Designing a minibinder against a high-potential iron-sulfur protein

The target, a high-potential iron-sulfur protein from Gammaproteobacteria: MHLSAAAVAGLVVVPSREAKSQDMPMLAESDPVAQSLKYTHDANAVDPASRANPAAEQNCSNCALIQGDEGATWRPCQIFPGKLVNNNGWCAVWAPKA

The starting binder, 80 residues long: GQHEENLIKLRALMEIFARLIRMFKRIKRASKKRRRRLVVAFYKLMRILREGARELGARELMRRYLRFARRARRWIRRNQ

This is the structural model for those sequences.
Amino acid sequence: MHLSAAAVAGLVVVPSREAKSQDMPMLAESDPVAQSLKYTHDANAVDPASRANPAAEQNCSNCALIQGDEGATWRPCQIFPGKLVNNNGWCAVWAPKA
Amino acid sequence: GQHEENLIKLRALMEIFARLIRMFKRIKRASKKRRRRLVVAFYKLMRILREGARELGARELMRRYLRFARRARRWIRRNQ
């Protein structure tokens, strides 16, 4: 009886967390907060002249604020609570991971 | 019209301010190495809020921002 597999019910973040993640809407580029932070679904669409453009390497997948599964295309982000950002996206508050 | 667009923008800036406050709390709790990364995003977000409030002419928002920013910058300087 391996309780570690069944386990830590409180920490498994049972159904409500899974359902919440699956039900979260994608952040629209037209969203006013997204526009204020210059969010885009495709980091390659960012003007090369901007600082984001060293920058061919900066995107949500390597941002300090990204959350959720590294394998997913749409992931939660600390800056946009309740919304999913595109893993290949970018915004003006991008910061490097550790 | 313009009035409706201004109200939408103001609400977005207020939401950004709430995020600033939340990020500052995380910065205060963070290790020094993690703090450096969070501060990069934090200062970028502060700049966006300041510029938006100025462009919109949102005087009360600007006043509250400036008071917050002064406190946050002081704390970060002393604890970096």
């Amino acid at each position: 009886m391996h309780l570690s597999a069944a386990a830590v019910a409180g920490l498994v973040v049972v159904p409500s967390r899974e359902a919440k993640s699956q039900d979260m809407p994608m952040l629209a580029e037209s969203d006013p907060v997204a526009q204020s932070l210059k969010y885009t679904h495709d980091a390659n669409a960012v003007d090369p002249a901007s600082r984001a453009n060293p920058a061919a390497e900066q995107n949500c997948s390597n941002c300090a604020l990204i959350q959720g599964d590294e394998g997913a295309t749409w992931r939660p982000c600390q800056i946009f609570p309740g919304k999913l950002v595109n893993n290949n996206g970018w915004c003006a508050v991008w910061a490097p991971k550790a | 019209g313009q009035h409706e667009e201004n109200l939408i923008k103001l609400r977005a800036l207020m939401e950004i301010f709430a995020r600033l406050i939340r990020m500052f709390k995380r910065i205060k709790r963070a290790s020094k190495k993690r703090r450096r990364r969070l501060v990069v995003a934090f200062y970028k977000l502060m700049r966006i809020l300041r510029e938006g409030a100025r462009e919109l002419g949102a005087r009360e928002l600007m006043r509250r921002y400036l008071r917050f920013a002064r406190r946050a910058r002081r704390w970060i300087r002393r604890n970096q």

The site combined helical target residues P32, V33, S36 and L37 with three stretches of loop: A64, L65 and Q67; Q78, I79 and P81; and A92 through A98. Much of this surface was nonpolar.

All structures here were computed, so every effect on binding is a prediction, not a measurement. Each round mutated the best binder so far, called the template, and was compared with it. The first template was the starting binder, which could not be placed on the target with confidence.

Round 1. In terms of predicted binding, L to D at position 45 was a step backward from the template. The mutation put a negative charge in the binder's second helix, but neither version docked convincingly, so no contact could be blamed.

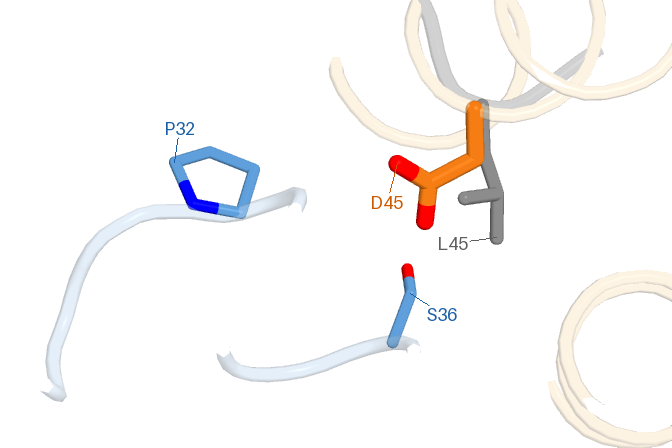
L to D at position 45 near target P32 and S36, with the old binder overlaid on the new pose; old side chains are gray, new ones orange and target residues blue. Here and below, any dashes link polar atoms that lie close in one sampled model; the text counts only contacts that most of the models share.

Round 2. The V to M variant at position 40 was predicted to be about as able to bind as the template. A longer, flexible side chain in the second helix left the placement just as uncertain, and V40 stayed.

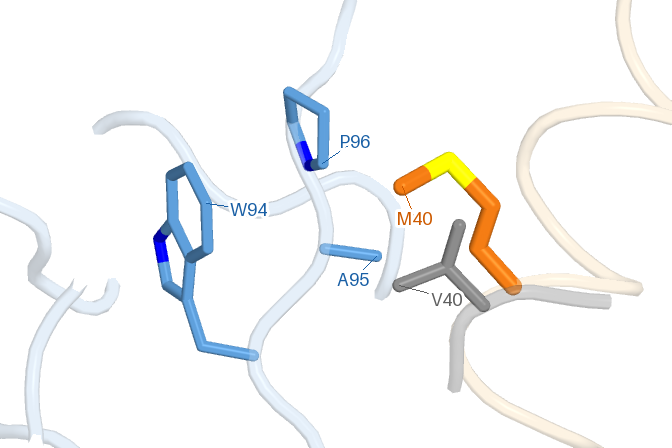
V to M at position 40, with target W94, A95 and P96.

Round 3. K to M at position 44 was modeled next, and it appeared to impair binding. Methionine kept much of lysine's reach without its charged tip. With no reliable pose for either, the cause remained open.

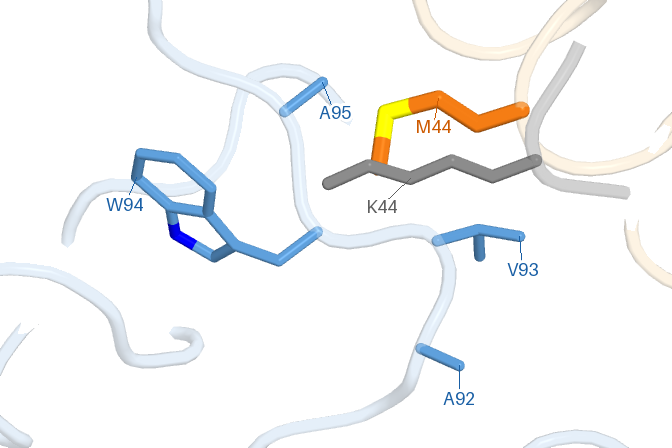
K to M at position 44, with target A92 through A95.

Round 4. Following L to E at position 45, predicted binding was reduced. Again there were no dependable contacts to compare, though two acidic replacements had now fared worse than leucine.

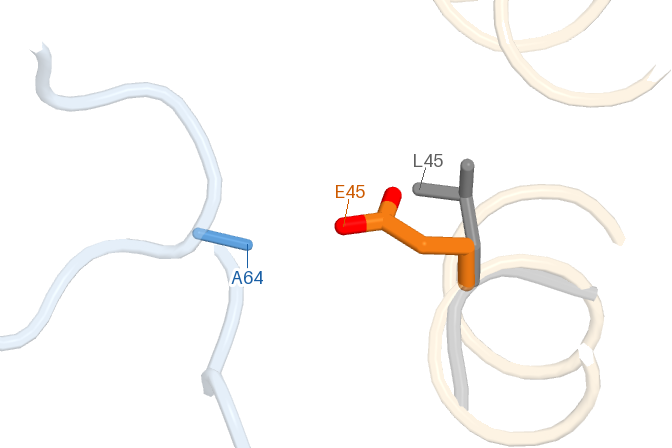
L to E at position 45 near target A64, with the old binder overlaid on the new pose.

Round 5. With E to L at position 15 and A to Q at position 41, predicted affinity was compromised. The first helix lost a charge and the second gained a larger polar group. The binder still had no settled position, and the two effects could not be separated.

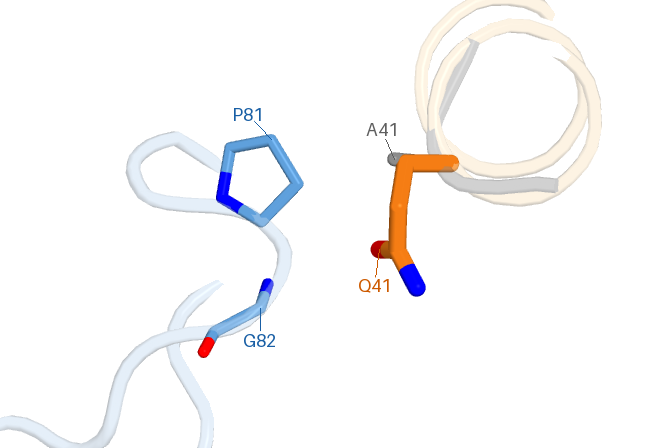
A to Q at position 41 near target P81 and G82, with the old binder overlaid on the new pose.

Round 6. For predicted binding, R to F at position 37 was an improvement over the template. The binder now took up a credible pose, with F37 in its second helix resting against target P96, K97 and A98. An aromatic ring plausibly suited the proline ring, alanine methyl and lysine stalk better than arginine had. This became the template.

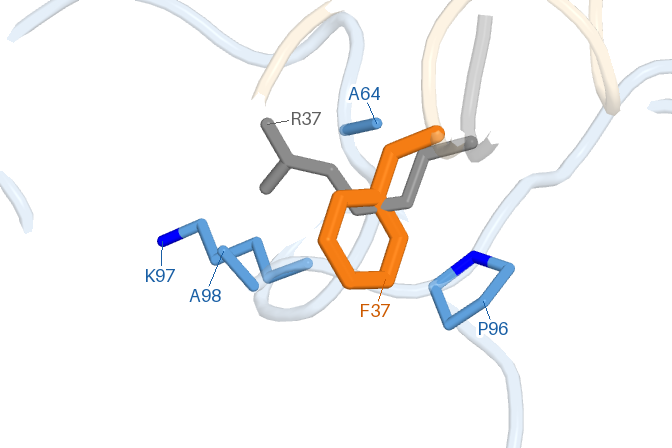
R to F at position 37, with target A64, P96, K97 and A98.

Round 7. The R to L variant at position 34 was predicted to be far less able to bind. Binder R34 had made a hydrogen bond to the backbone of target A64, which a leucine side chain cannot do. The pose became uncertain, suggesting that this bond helped anchor the second helix.

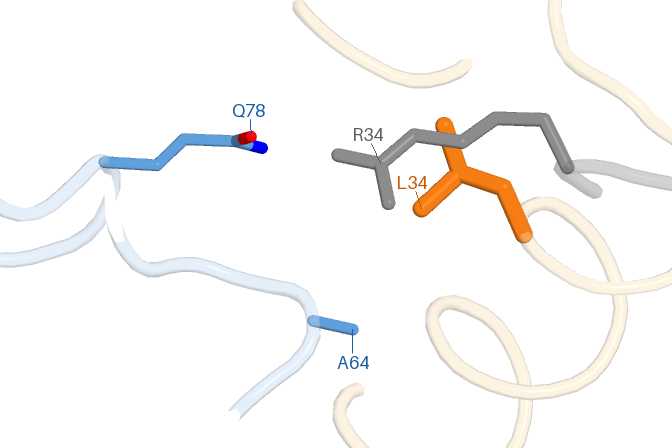
R to L at position 34 near target A64 and Q78, with the variant overlaid on the earlier pose.

Round 8. I to V at position 16 and F to L at position 37, modeled together, appeared to impair binding. Binder I16 had leaned on target L37, whereas valine only grazed V33, S36 and L37. At binder position 37, leucine kept target K97 and A98 but lost P96. Binder M23 gained contact with target L65, apparently too little to compensate, and either mutation could have caused the decline.

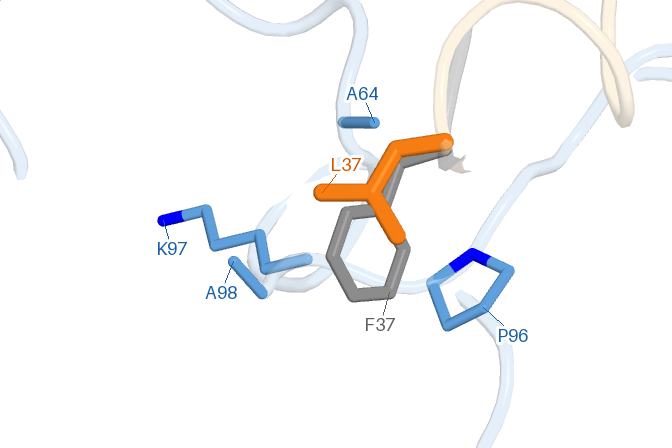
F to L at position 37, with target A64, P96, K97 and A98.

Round 9. Following K to Q at position 44 and I to Y at position 48, predicted binding fell sharply. Binder K44 had lain against target V93 and hydrogen-bonded to the W94 backbone, while I48 had touched target L37 and A92. The variant had no trustworthy pose. Glutamine may have been too short or tyrosine too bulky, but neither was tested alone.

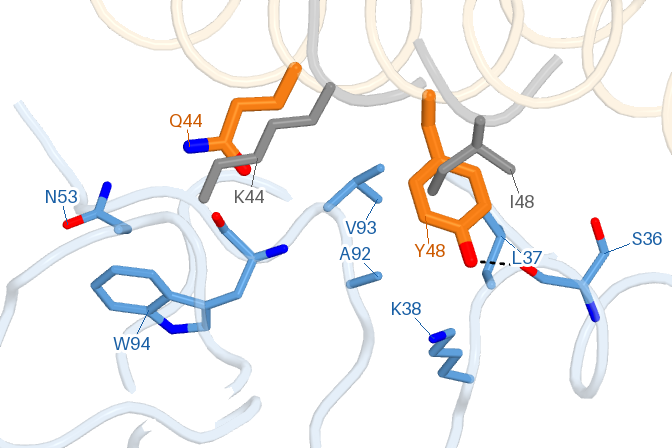
K to Q at position 44 and I to Y at position 48, with target residues including L37, A92, V93 and W94.

Round 10. Predicted affinity after F to K at position 37 was severely compromised. The ring that had covered target P96, K97 and A98 was gone, and so was the defined pose. A positive charge probably sat poorly on that patch, beside the target's own lysine.

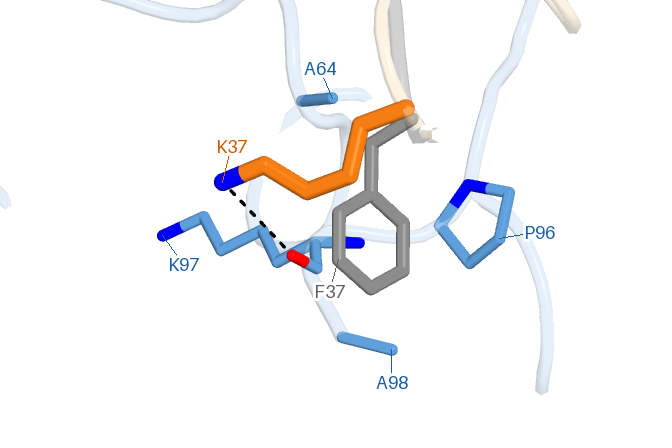
F to K at position 37, with target A64, P96, K97 and A98.

Round 11. In terms of predicted binding, E to K at position 5 with R to K at position 29 was a large improvement. Neither first-helix position touched the target consistently, before or after, so contacts did not explain the gain or show which mutation mattered. Both went into the template.

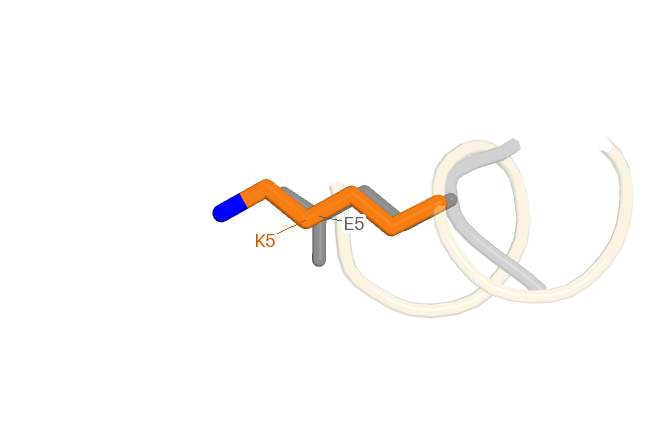
E to K at position 5, with the old binder overlaid on the new pose and no target residue close enough to draw.

Round 12. The F to R variant at position 37 was expected to be much less able to bind. In this template, F37 had contacted target P96 and A98. Restoring arginine left the binder without a clear placement, even with the two new lysines, which reinforced the case for a nonpolar side chain here.

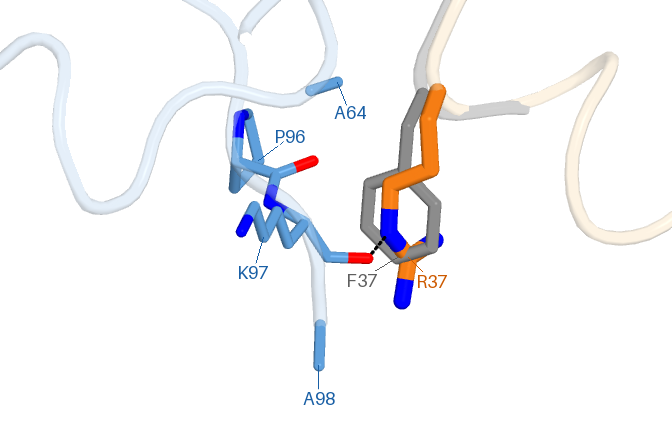
F to R at position 37, with target A64, P96, K97 and A98.

Round 13. When R to M at position 64 was modeled, it appeared to impair binding. This position in the binder's third helix made no lasting target contact with either side chain, so the interface offered no explanation.

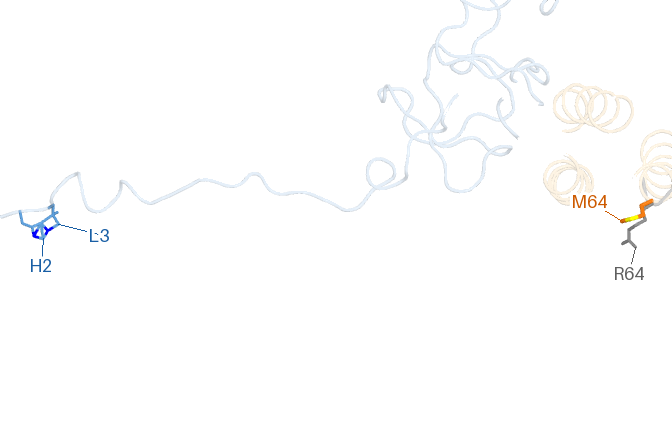
R to M at position 64, with target H2 and L3.

Round 14. Following E to Y at position 15, predicted binding was greatly reduced. Tyrosine kept glutamate's contact with target V33 and added P81, while binder I16 picked up target L37. However, binder R19 lost its hydrogen bond to the target I79 backbone, and binder M23 and L45 lost their packing against I79. The large ring seemed to have shifted the binder away from a more valuable residue.

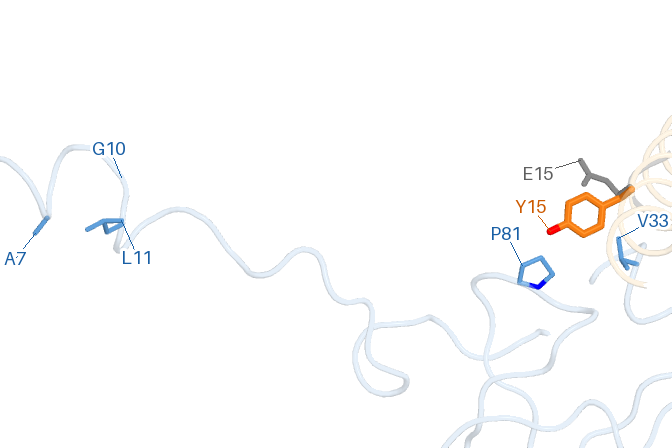
E to Y at position 15, with target residues including V33 and P81.

Round 15. With L to Y at position 45, predicted affinity was badly compromised. Binder L45 had nestled among target L37, I79 and V93, and the tyrosine variant could not be docked reliably. That aliphatic cluster probably had little room for a ring with a hydroxyl.

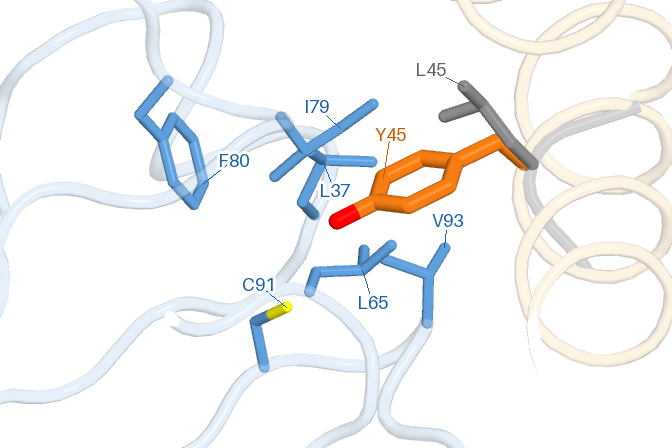
L to Y at position 45 near target residues including L37, I79 and V93, with the variant overlaid on the earlier pose.

Round 16. For predicted binding, L to N at position 45 was a long step backward. Asparagine is close to leucine in size, yet the pose against target L37, I79 and V93 no longer held. Together with aspartate, glutamate and tyrosine, it suggested that this spot did not tolerate polar groups.

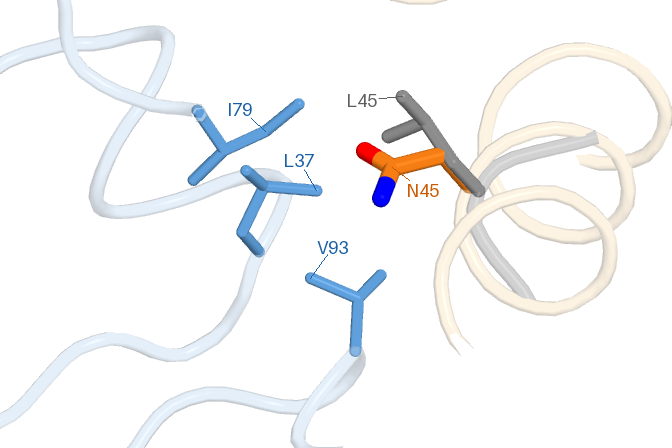
L to N at position 45 near target L37, I79 and V93, with the variant overlaid on the earlier pose.

Round 17. The R to I variant at position 64 was predicted to be far better able to bind, and it became the template. Like arginine, isoleucine had no persistent target contact. Removing the charge could not be the whole story, since methionine had done so and fared worse. An effect on the binder's own fold was possible, but the contacts did not show one.

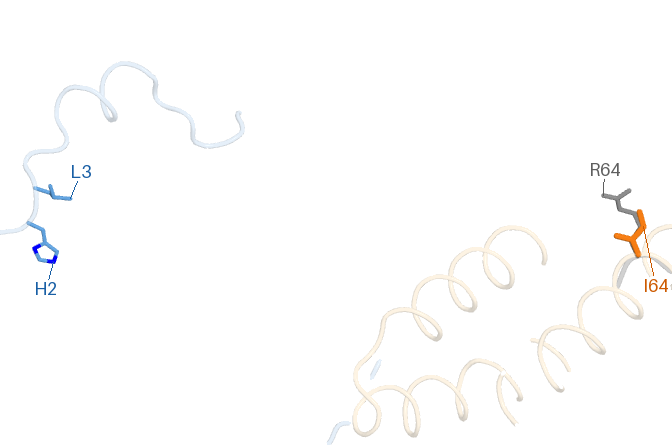
R to I at position 64, with target H2 and L3.

Round 18. Modeling V to F at position 40 indicated strongly impaired binding. Binder V40 had touched target A95, and phenylalanine reached both A95 and P96, so the added contact did not explain the loss. A rigid ring may have crowded the loop, whereas flexible methionine had been neutral, albeit in a binder without a reliable pose.

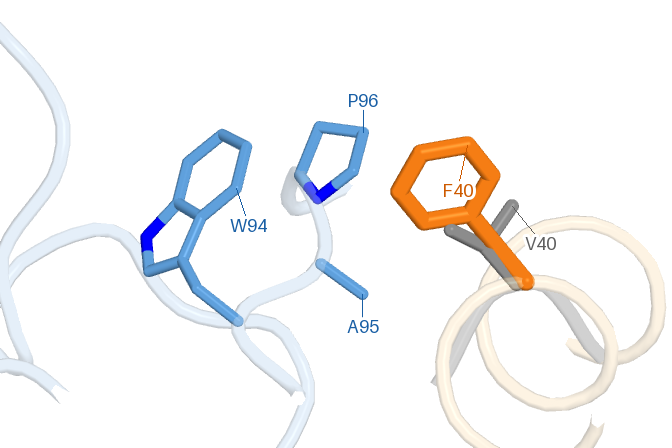
V to F at position 40, with target W94, A95 and P96.

The best design came from round 17 and carried E to K at position 5, R to K at position 29, R to F at position 37 and R to I at position 64. It had a confidently modeled interface and far better predicted binding than the start.

Its sequence: GQHEKNLIKLRALMEIFARLIRMFKRIKKASKKRRRFLVVAFYKLMRILREGARELGARELMRIYLRFARRARRWIRRNQ

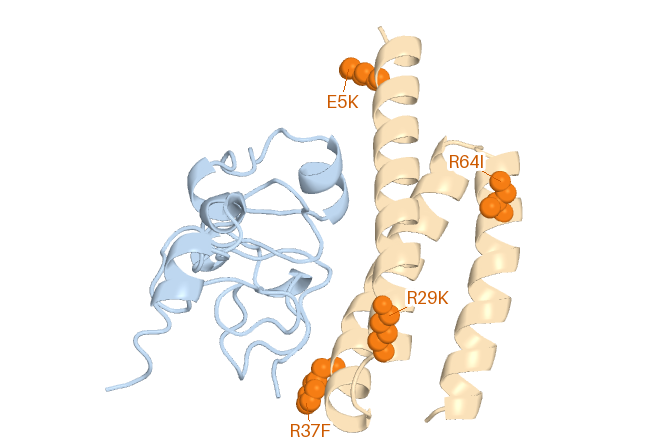
The final complex, with the target pale blue, the binder pale orange and side chains that differ from the start as orange spheres.

The predictions favored a nonpolar core on the binder's second helix: an aromatic F37 over target P96, K97 and A98, and an aliphatic L45 among target L37, I79 and V93. Around these, binder V40 met target A95, A41 met L65, and I48 met L37 and A92. From the first helix, binder I8, A12 and E15 covered target P32 and V33.

Long, basic side chains supplied the modeled hydrogen bonds: binder R34 to the backbone of target A64, K44 to that of W94, R19 to that of I79, and R26 to Q78. R19 and R26 were never mutated, so their importance was untested. Away from the interface, the predictions favored I64 and the K5 and K29 pair, for reasons the contacts left open.

They argued against positive charge at binder position 37, polar groups at 45, nonpolar replacements at 34 and 44, and bulky rings at 15 and 40, where extra contact came with much weaker predicted binding.